User: The target is a DUF3052 domain-containing protein from Rhizobium.

Target sequence: MLINVPDGLAEISRFEGFATVERVFPTAPDRQFDYIHVFETHRVALEEMAAALFRVVRPDGMIWISWPKKNSKVPTSITEDALREILLPTGLVDVKVCAIDETWSGLKFMIRKELRNSL

Starting antibody Fv, numbered sequentially along each chain: VH: EVQLVESGGGLVQPGGSLRLSCAASGFTDRLSTVHWVRQAPGKGLEWVASIYLVGGLTSYADSVKGRFTISADTSKNTAYLQMNSLRAEDTAVYYCARFRLRASYSGGELKYSLDAYWGQGTLVTVSS VL: DIQMTQSPSSLSASVGDRVTITCRASQSISDWLAWYQQKPGKAPKLLIYSASSLQSGVPSRFSGSRSGTDFTLTISSLQPEDFATYYCQQYLGLMLTFGQGTKVEIK

A model of the two together, with the target as the first chain:
């Protein structure tokens, strides 16, 4: 599932392997997605999707959150620490950080390994 | 300073219902989780239910599933525990707690901290 | 469900003694463990978070450690005000689990 893909990365949204490319997923069934990638610049918007991200990802699936790098010219209220503060309370944990391109950073989240068998 | 005040406790007959409230005052953060924890007379602490305030993700102890419902009204800074089909073994002091996880890099190392706030408790007695 | 097995259920010790309380988790919980102190008629007070991190305002005689799924709370030199019941509590996700508690009594 892809959310808010930037114009410069539009080729990602054209892959037929992605089930959903949209801004709304609260109605999606539980534990449906093995891959979710959210591009976001507004902290409040990410806060409001956090519980749904945990609900819809498969226990062994991954969630990537991308936000603008400091040296991009894209304004953002998101920081790396903010992502952790928003997503950790759900039972997710950050596992990897990387650059997506010259504009976007990415942080990979997964359900904590210790929780997966009880879901 | 964050303060939590539980209310709604009292005496109720078996099979009855009560609704507990946990009102927060002072600084309140929507990234908090709210927990109900009970303690029967002379017994240990027992977790009852939790809610993540943003988006309403919930979890329940097996002993209360199907009978109790946790909810929140963030506009009132208040969480609730609706207790139905009460039993004698539900007799306890019910505490409300708010947890807030924080993360930071310090000295090149990721660190997590926990802010934990507790109310004073409200007594629920289930007796004929 | 994650079970927390706490021992001993009670102990008696003298002022100045080293006291050790243990919890074992039924599965890995990483460092997602807290220790609480509770005095009669009061809400629990957080002592240790993340298995070993001392909460602000808690005396340095309290410490926590982890070895695998075994967690330890240590009071290096017991004081009269440390008479209380102690609980471990896992917070891996939204489900919380408490140990059974350890009542520490002063001889």
């Amino acid at each position: 599932m892809l959310i808010n893909v930037p114009d410069g990365l539009a080729e990602i949204s054209r892959f037929e392997g992605f089930a959903t490319v949209e801004r709304v997923f609260p109605t999606a069934p539980d534990r449906q997605f093995d891959y979710i990638h959210v591009f976001e610049t507004h902290r409040v918007a990410l806060e409001e999707m956090a519980a749904a991200l945990f609900r819809v990802v498969r226990p062994d699936g991954m969630i990537w959150i991308s936000w603008p790098k400091k040296n991009s010219k894209v304004p953002t209220s998101i920081t790396e620490d903010a992502l952790r503060e928003i997503l950790l309370p759900t039972g997710l944990v950050d596992v990897k950080v990387c650059a997506i391109d010259e504009t976007w950073s990415g942080l990979k989240f997964m359900i904590r390994k210790e929780l997966r068998n009880s879901l | 300073e964050v303060q939590l005040v539980e209310s709604g406790g009292g005496l109720v007959q078996p099979g009855g219902s009560l609704r507990l409230s946990c009102a927060a005052s002072g600084f309140t953060d929507r990234l908090s989780t709210v927990h109900w924890v009970r303690q029967a007379p002379g017994k240990g602490l027992e977790w009852v239910a939790s809610i993540y305030l943003v988006g309403g993700l919930t979890s329940y102890a097996d002993s209360v599933k199907g009978r109790f419902t946790i909810s929140a009204d963030t506009s009132k800074n208040t969480a609730y525990l609706q207790m139905n089909s009460l039993r004698a073994e539900d007799t306890a002091v019910y505490y409300c707690a708010r947890f807030r996880l924080r993360a930071s890099y310090s000295g090149g190392e990721l660190k997590y901290s926990l802010d934990a706030y507790w109310g004073q408790g409200t007594l629920v007695t289930v007796s004929s | 469900d994650i079970q927390m097995t706490q021992s001993p259920s009670s102990l008696s010790a003298s002022v100045g003694d080293r006291v050790t309380i243990t919890c074992r988790a039924s599965q890995s919980i990483s460092d997602w463990l807290a220790w609480y102190q509770q005095k009669p008629g009061k809400a629990p007070k957080l002592l240790i978070y993340s298995a070993s991190s001392l909460q602000s305002g808690v005396p340095s005689r309290f410490s926590g450690s982890r070895s695998g799924t075994d967690f330890t709370l240590t009071i290096s030199s017991l004081q009269p005000e440390d008479f209380a019941t102690y609980y471990c509590q896992q917070y891996l996700g939204l489900m919380l689990t408490f140990g059974q508690g350890t009542k520490v009594e002063i001889k």

Reply: All structures and binding effects here come from computation, not measurement.

User: What happens with light-chain tryptophan 32 to tyrosine and leucine 92 to phenylalanine?

Reply: Predicted binding is greatly reduced, so the starting design remains the current lead. Light-chain Trp32 rests against target Arg112, while light-chain Leu92 makes a backbone hydrogen bond to that arginine and packs against it, Glu114 and Leu115. The mutant has no reliable bound model to show what becomes of these contacts.

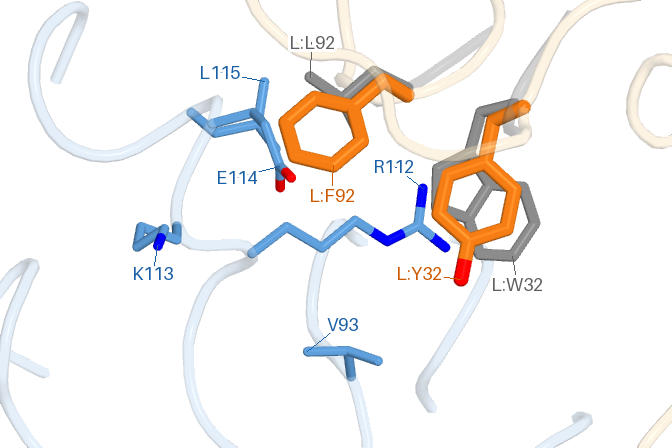
Light-chain tryptophan 32 to tyrosine and leucine 92 to phenylalanine are overlaid on the earlier pose, with old side chains gray, new ones orange and target residues, including Arg112, blue. Dashes in these pictures mark polar contacts in a single prediction; some don't hold up in repeat predictions, and the text doesn't count them.

User: What about heavy-chain glycine 55 to lysine with light-chain serine 28 to tyrosine?

Reply: This pair is expected to hurt badly and is dropped. The glycine only grazes target Ala51, and the serine target Glu114. Larger side chains may not fit, but the mutant cannot be placed confidently enough to tell.

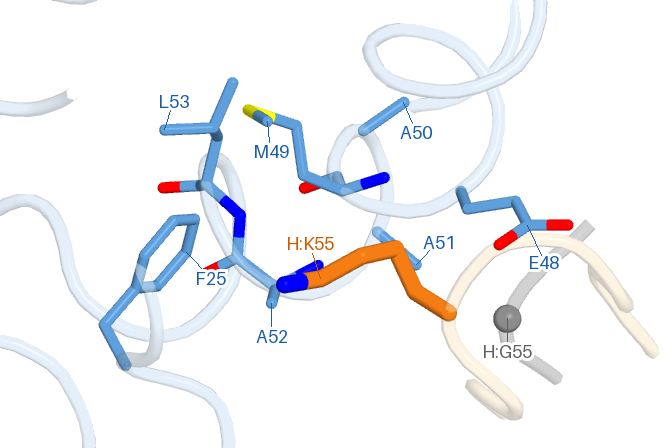
Heavy-chain glycine 55 to lysine is overlaid on the earlier pose near target Ala51.

User: And heavy-chain leucine 31 to alanine, threonine 33 to isoleucine and alanine 103 to valine?

Reply: Predicted affinity is higher, making this the current lead. Heavy-chain Ala31 keeps target Ile86 but gives up Glu47 and Glu85. Heavy-chain Ile33 packs against target Pro89, which threonine hardly reaches. Heavy-chain Val103 retains its backbone hydrogen bond to target Glu85 and extends its packing from Arg84 to Asp81 and Glu85. Heavy-chain Tyr105 also gains a hydrogen bond to target Asp81. The branched side chains may fill space better, though no single mutation can be credited.

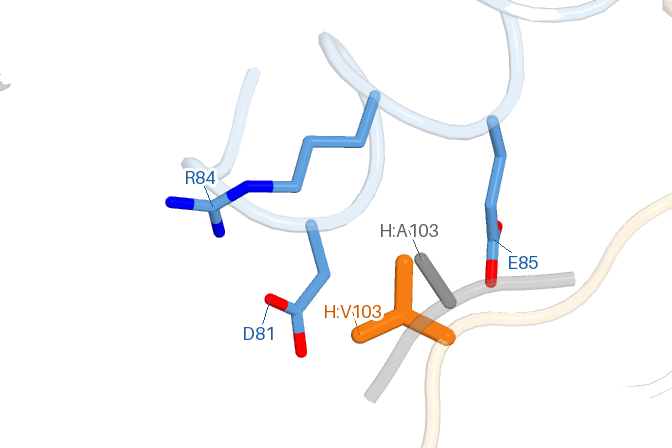
Heavy-chain alanine 103 to valine appears beside target Asp81, Arg84 and Glu85.

User: How does heavy-chain tyrosine 52 to phenylalanine fare with light-chain glutamine 27 to lysine?

Reply: The predicted effect is strongly negative, and the current lead stands. Both original residues hydrogen-bond to the target backbone, the tyrosine at Ile86 and the glutamine at Glu114. Losing those bonds is a plausible cause, although the mutant's bound position is uncertain.

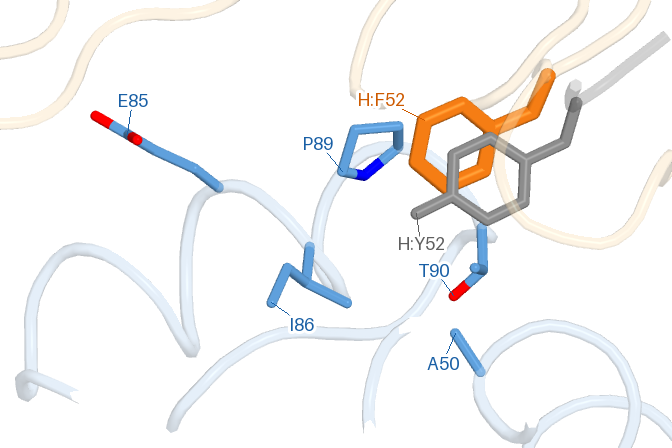
Heavy-chain tyrosine 52 to phenylalanine is shown with target Ile86, Pro89 and Thr90.

User: What do heavy-chain valine 103 to lysine and tyrosine 105 to arginine do?

Reply: They are expected to enhance affinity, and both join the current lead. Heavy-chain Lys103 gives up target Asp81 and Glu85 but forms a salt bridge with Asp94, while still lying against the like-charged Arg84. Heavy-chain Arg105 loses the tyrosine's bond to target Asp81 and finds no stable partner. Heavy-chain Tyr112 adds a hydrogen bond to the backbone of target Asp94. The gains around this aspartate probably outweigh the losses.

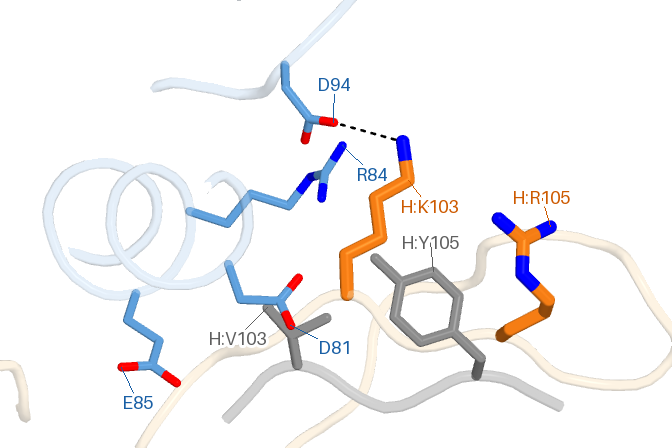
Heavy-chain valine 103 to lysine and tyrosine 105 to arginine appear with target Asp81, Arg84 and Asp94.

User: What if heavy-chain alanine 31 goes back to leucine?

Reply: Predicted affinity is much lower, so alanine stays. Either residue contacts target Glu85 and Ile86, so local packing does not explain it. Elsewhere, heavy-chain Tyr112 loses its hydrogen bonds to target Asp94, suggesting that the bulkier leucine shifts the antibody.

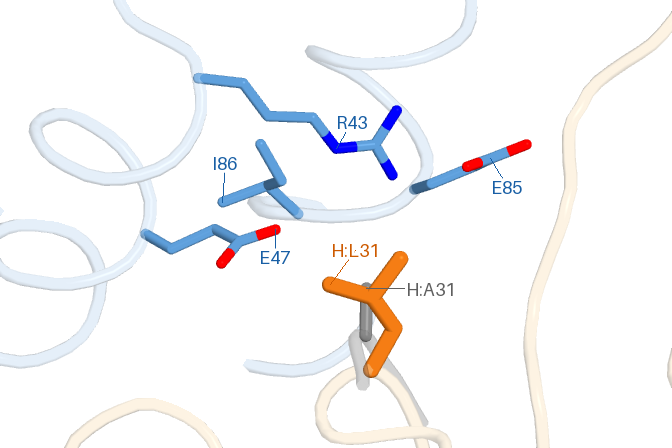
Heavy-chain alanine 31 to leucine is shown near target Glu85 and Ile86.

User: How about heavy-chain glycine 55 to threonine with light-chain serine 30 to leucine?

Reply: They are expected to reduce affinity sharply, and neither is kept. The glycine just brushes target Ala51, and the serine target Glu114. Crowding is possible, but there is no dependable model of this complex.

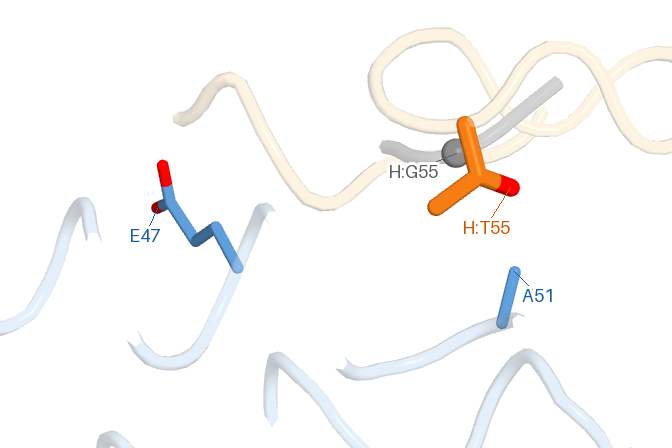
Heavy-chain glycine 55 to threonine is overlaid on the earlier pose beside target Glu47 and Ala51.

User: And heavy-chain leucine 101 to methionine?

Reply: Predicted binding is improved, and this mutant becomes the current lead. Where leucine contacts only target Leu88, methionine reaches Pro89 too. Its longer, flexible side chain probably follows this nonpolar patch better. Heavy-chain Tyr52, Val54 and Leu57 also gain packing against target Ala50, Glu48 and Phe54, respectively.

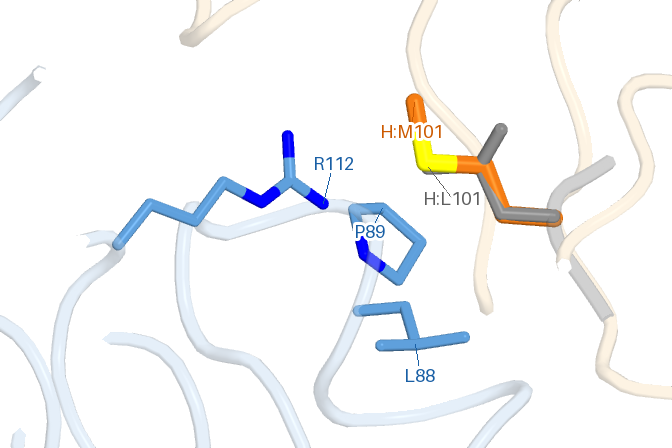
Heavy-chain leucine 101 to methionine appears with target Leu88 and Pro89.

User: With that methionine present, what does heavy-chain alanine 31 to leucine do?

Reply: Again the predicted effect is strongly negative, and alanine is retained. Alanine touches target Ile86, whereas leucine makes no lasting contact. The interface rearranges: heavy-chain Arg98 gains a salt bridge to target Glu85, while heavy-chain Tyr52 trades packing with target Ala50 and Pro89 for Ile86. Leucine again seems to disturb how the antibody sits.

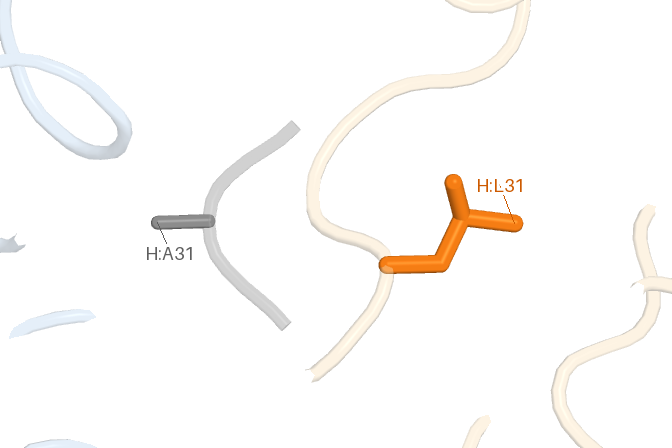
Heavy-chain alanine 31 to leucine is shown with the earlier antibody overlaid on the new pose.

User: What about heavy-chain tyrosine 52 to phenylalanine and aspartate 115 to glutamate?

Reply: Predicted affinity is lower, so the current lead holds. Lacking the hydroxyl, heavy-chain Phe52 cannot hydrogen-bond to the backbone of target Ile86. It also loses target Pro89 while keeping Ala50 and Thr90. Neither residue at heavy-chain position 115 steadily contacts the target, so the phenylalanine is the likelier cause, though it is not isolated.

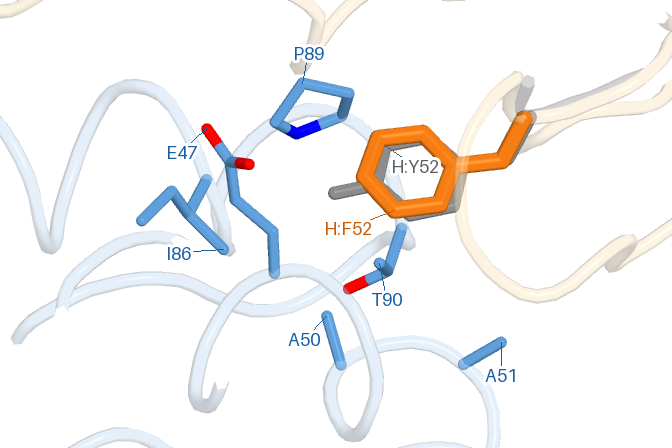
Heavy-chain tyrosine 52 to phenylalanine appears among target Ala50, Ile86, Pro89 and Thr90.

User: What follows from heavy-chain glycine 55 to glutamate and tyrosine 112 to serine, plus light-chain serine 30 to aspartate?

Reply: This set is expected to hurt severely and is discarded. Serine is probably too short to replace heavy-chain Tyr112, which lies against target Leu88 and hydrogen-bonds to Asp94. The new acids replace residues that skim target Ala51 and Glu114, and the latter could repel the aspartate. Without a trustworthy bound structure, these remain guesses.

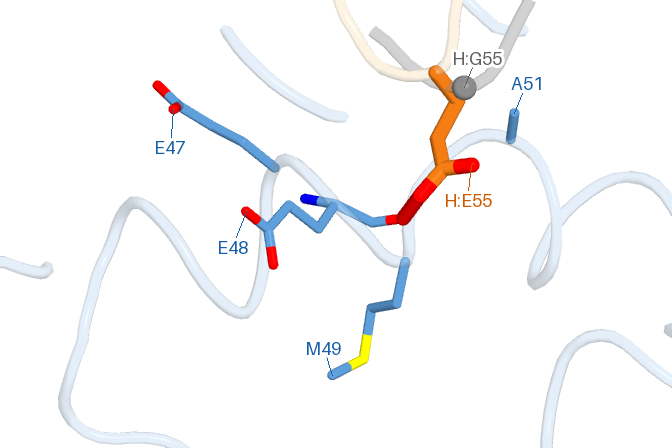
Heavy-chain glycine 55 to glutamate is shown near target Glu47, Glu48 and Ala51.

User: And heavy-chain alanine in place of lysine 103, with light-chain glycine 93 to isoleucine?

Reply: Predicted binding is much reduced, so neither carries forward. Heavy-chain Ala103 still touches target Arg84 but loses the Asp94 salt bridge. Light-chain Ile93 packs against target Gly91 and Leu115, where glycine only skims Arg112 and Leu115. The lost bridge may matter most, despite a new one between heavy-chain Arg100 and target Glu85, but the isoleucine could also contribute.

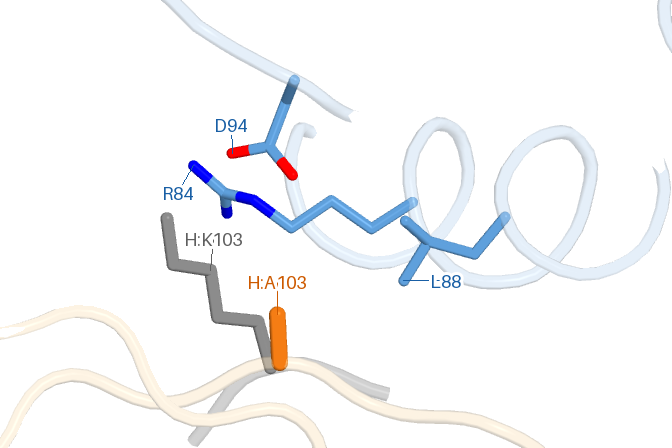
Heavy-chain lysine 103 to alanine appears with target Arg84, Leu88 and Asp94.

User: What does light-chain tryptophan 32 to tyrosine do alone?

Reply: It is expected to reduce affinity, so tryptophan stays. Tyrosine keeps the packing against target Arg112 and adds a hydrogen bond to it, but loses Val93. Tryptophan's broader ring seems worth more here than the extra polar contact.

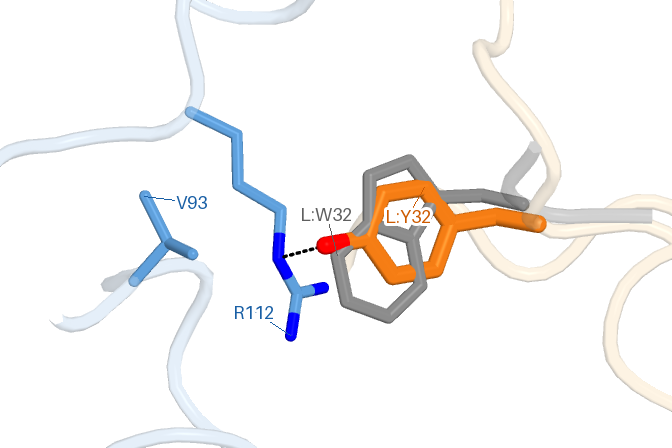
Light-chain tryptophan 32 to tyrosine is shown beside target Val93 and Arg112.

User: How about heavy-chain isoleucine 33 to tryptophan and leucine 57 to tyrosine, with light-chain isoleucine 29 to lysine?

Reply: Predicted affinity is far lower, leaving the current lead in place. Heavy-chain Ile33 meets target Pro89, heavy-chain Leu57 nestles against target Ala51, Phe54 and Thr90, and light-chain Ile29 scarcely reaches target Glu114. The aromatic rings may be too large, or lysine may unsettle its loop, but no convincing complex emerges.

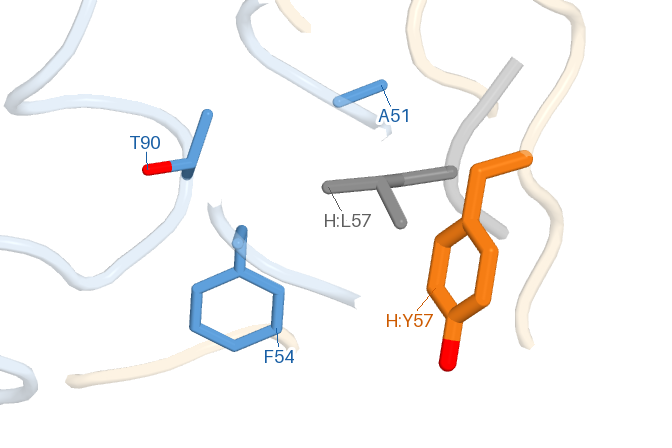
Heavy-chain leucine 57 to tyrosine is overlaid on the earlier pose near target Ala51, Phe54 and Thr90.

User: And heavy-chain methionine 101 to asparagine and arginine 102 to tyrosine, with light-chain serine 28 to tyrosine?

Reply: The predicted effect is large and negative, and none is kept. Heavy-chain Asn101 retains target Leu88 but loses Pro89, and heavy-chain Tyr102 only grazes target Glu85, against which the arginine packs. Light-chain Tyr28 contacts target Glu114 more fully than serine does. That apparently cannot offset a polar residue on a nonpolar patch and a lost positive charge beside an acid.

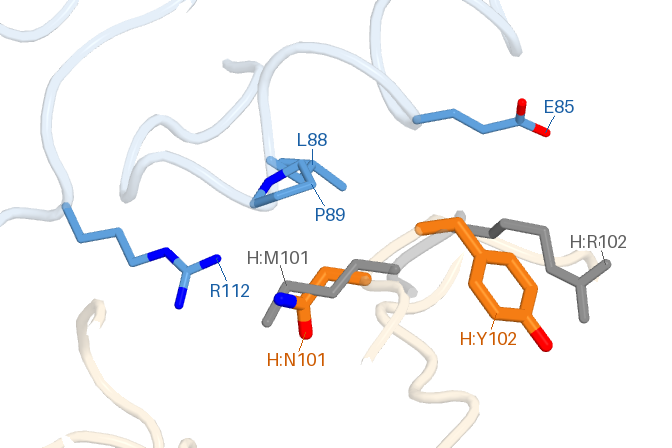
Heavy-chain methionine 101 to asparagine and arginine 102 to tyrosine appear with target Glu85, Leu88 and Pro89.

User: Which design comes out best overall?

Reply: It is the current lead, carrying heavy-chain Ala31, Ile33, Met101, Lys103 and Arg105 with the original light chain. Its predicted binding is greatly improved over the start, and its interface is modelled with confidence.

Final sequence: VH: EVQLVESGGGLVQPGGSLRLSCAASGFTDRASIVHWVRQAPGKGLEWVASIYLVGGLTSYADSVKGRFTISADTSKNTAYLQMNSLRAEDTAVYYCARFRMRKSRSGGELKYSLDAYWGQGTLVTVSS VL: DIQMTQSPSSLSASVGDRVTITCRASQSISDWLAWYQQKPGKAPKLLIYSASSLQSGVPSRFSGSRSGTDFTLTISSLQPEDFATYYCQQYLGLMLTFGQGTKVEIK

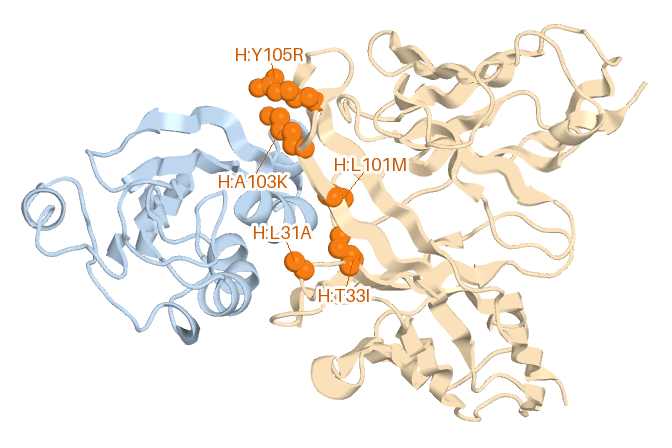
The whole complex shows the target in pale blue and the antibody in pale orange, with mutated side chains as orange spheres.

User: What does this target want from a binder?

Reply: The predictions favor nonpolar side chains around target Leu88 and Pro89, supplied by heavy-chain Met101 and Ile33, with heavy-chain Leu57 covering target Phe54 and Thr90. They favor tyrosines whose hydroxyls have partners: heavy-chain Tyr52 at the backbone of target Ile86, and heavy-chain Tyr112 at target Asp94. Positive side chains meet the target's acids, with heavy-chain Lys103 bridging to target Asp94 and heavy-chain Arg30 to target Glu47 and Glu48. Light-chain Trp32 offers a broad ring to target Val93 and Arg112, while light-chain Leu92 and Gln27 hold the target stretch from Arg112 to Leu115.

Heavy-chain position 31 fares better as a small alanine than as leucine. The predictions argue against shrinking light-chain Trp32 and, less directly, against removing those hydroxyls or the bridge to target Asp94. Replacing heavy-chain Gly55 also looks risky, since every mutant that does so has much lower predicted affinity, although each carries other mutations too.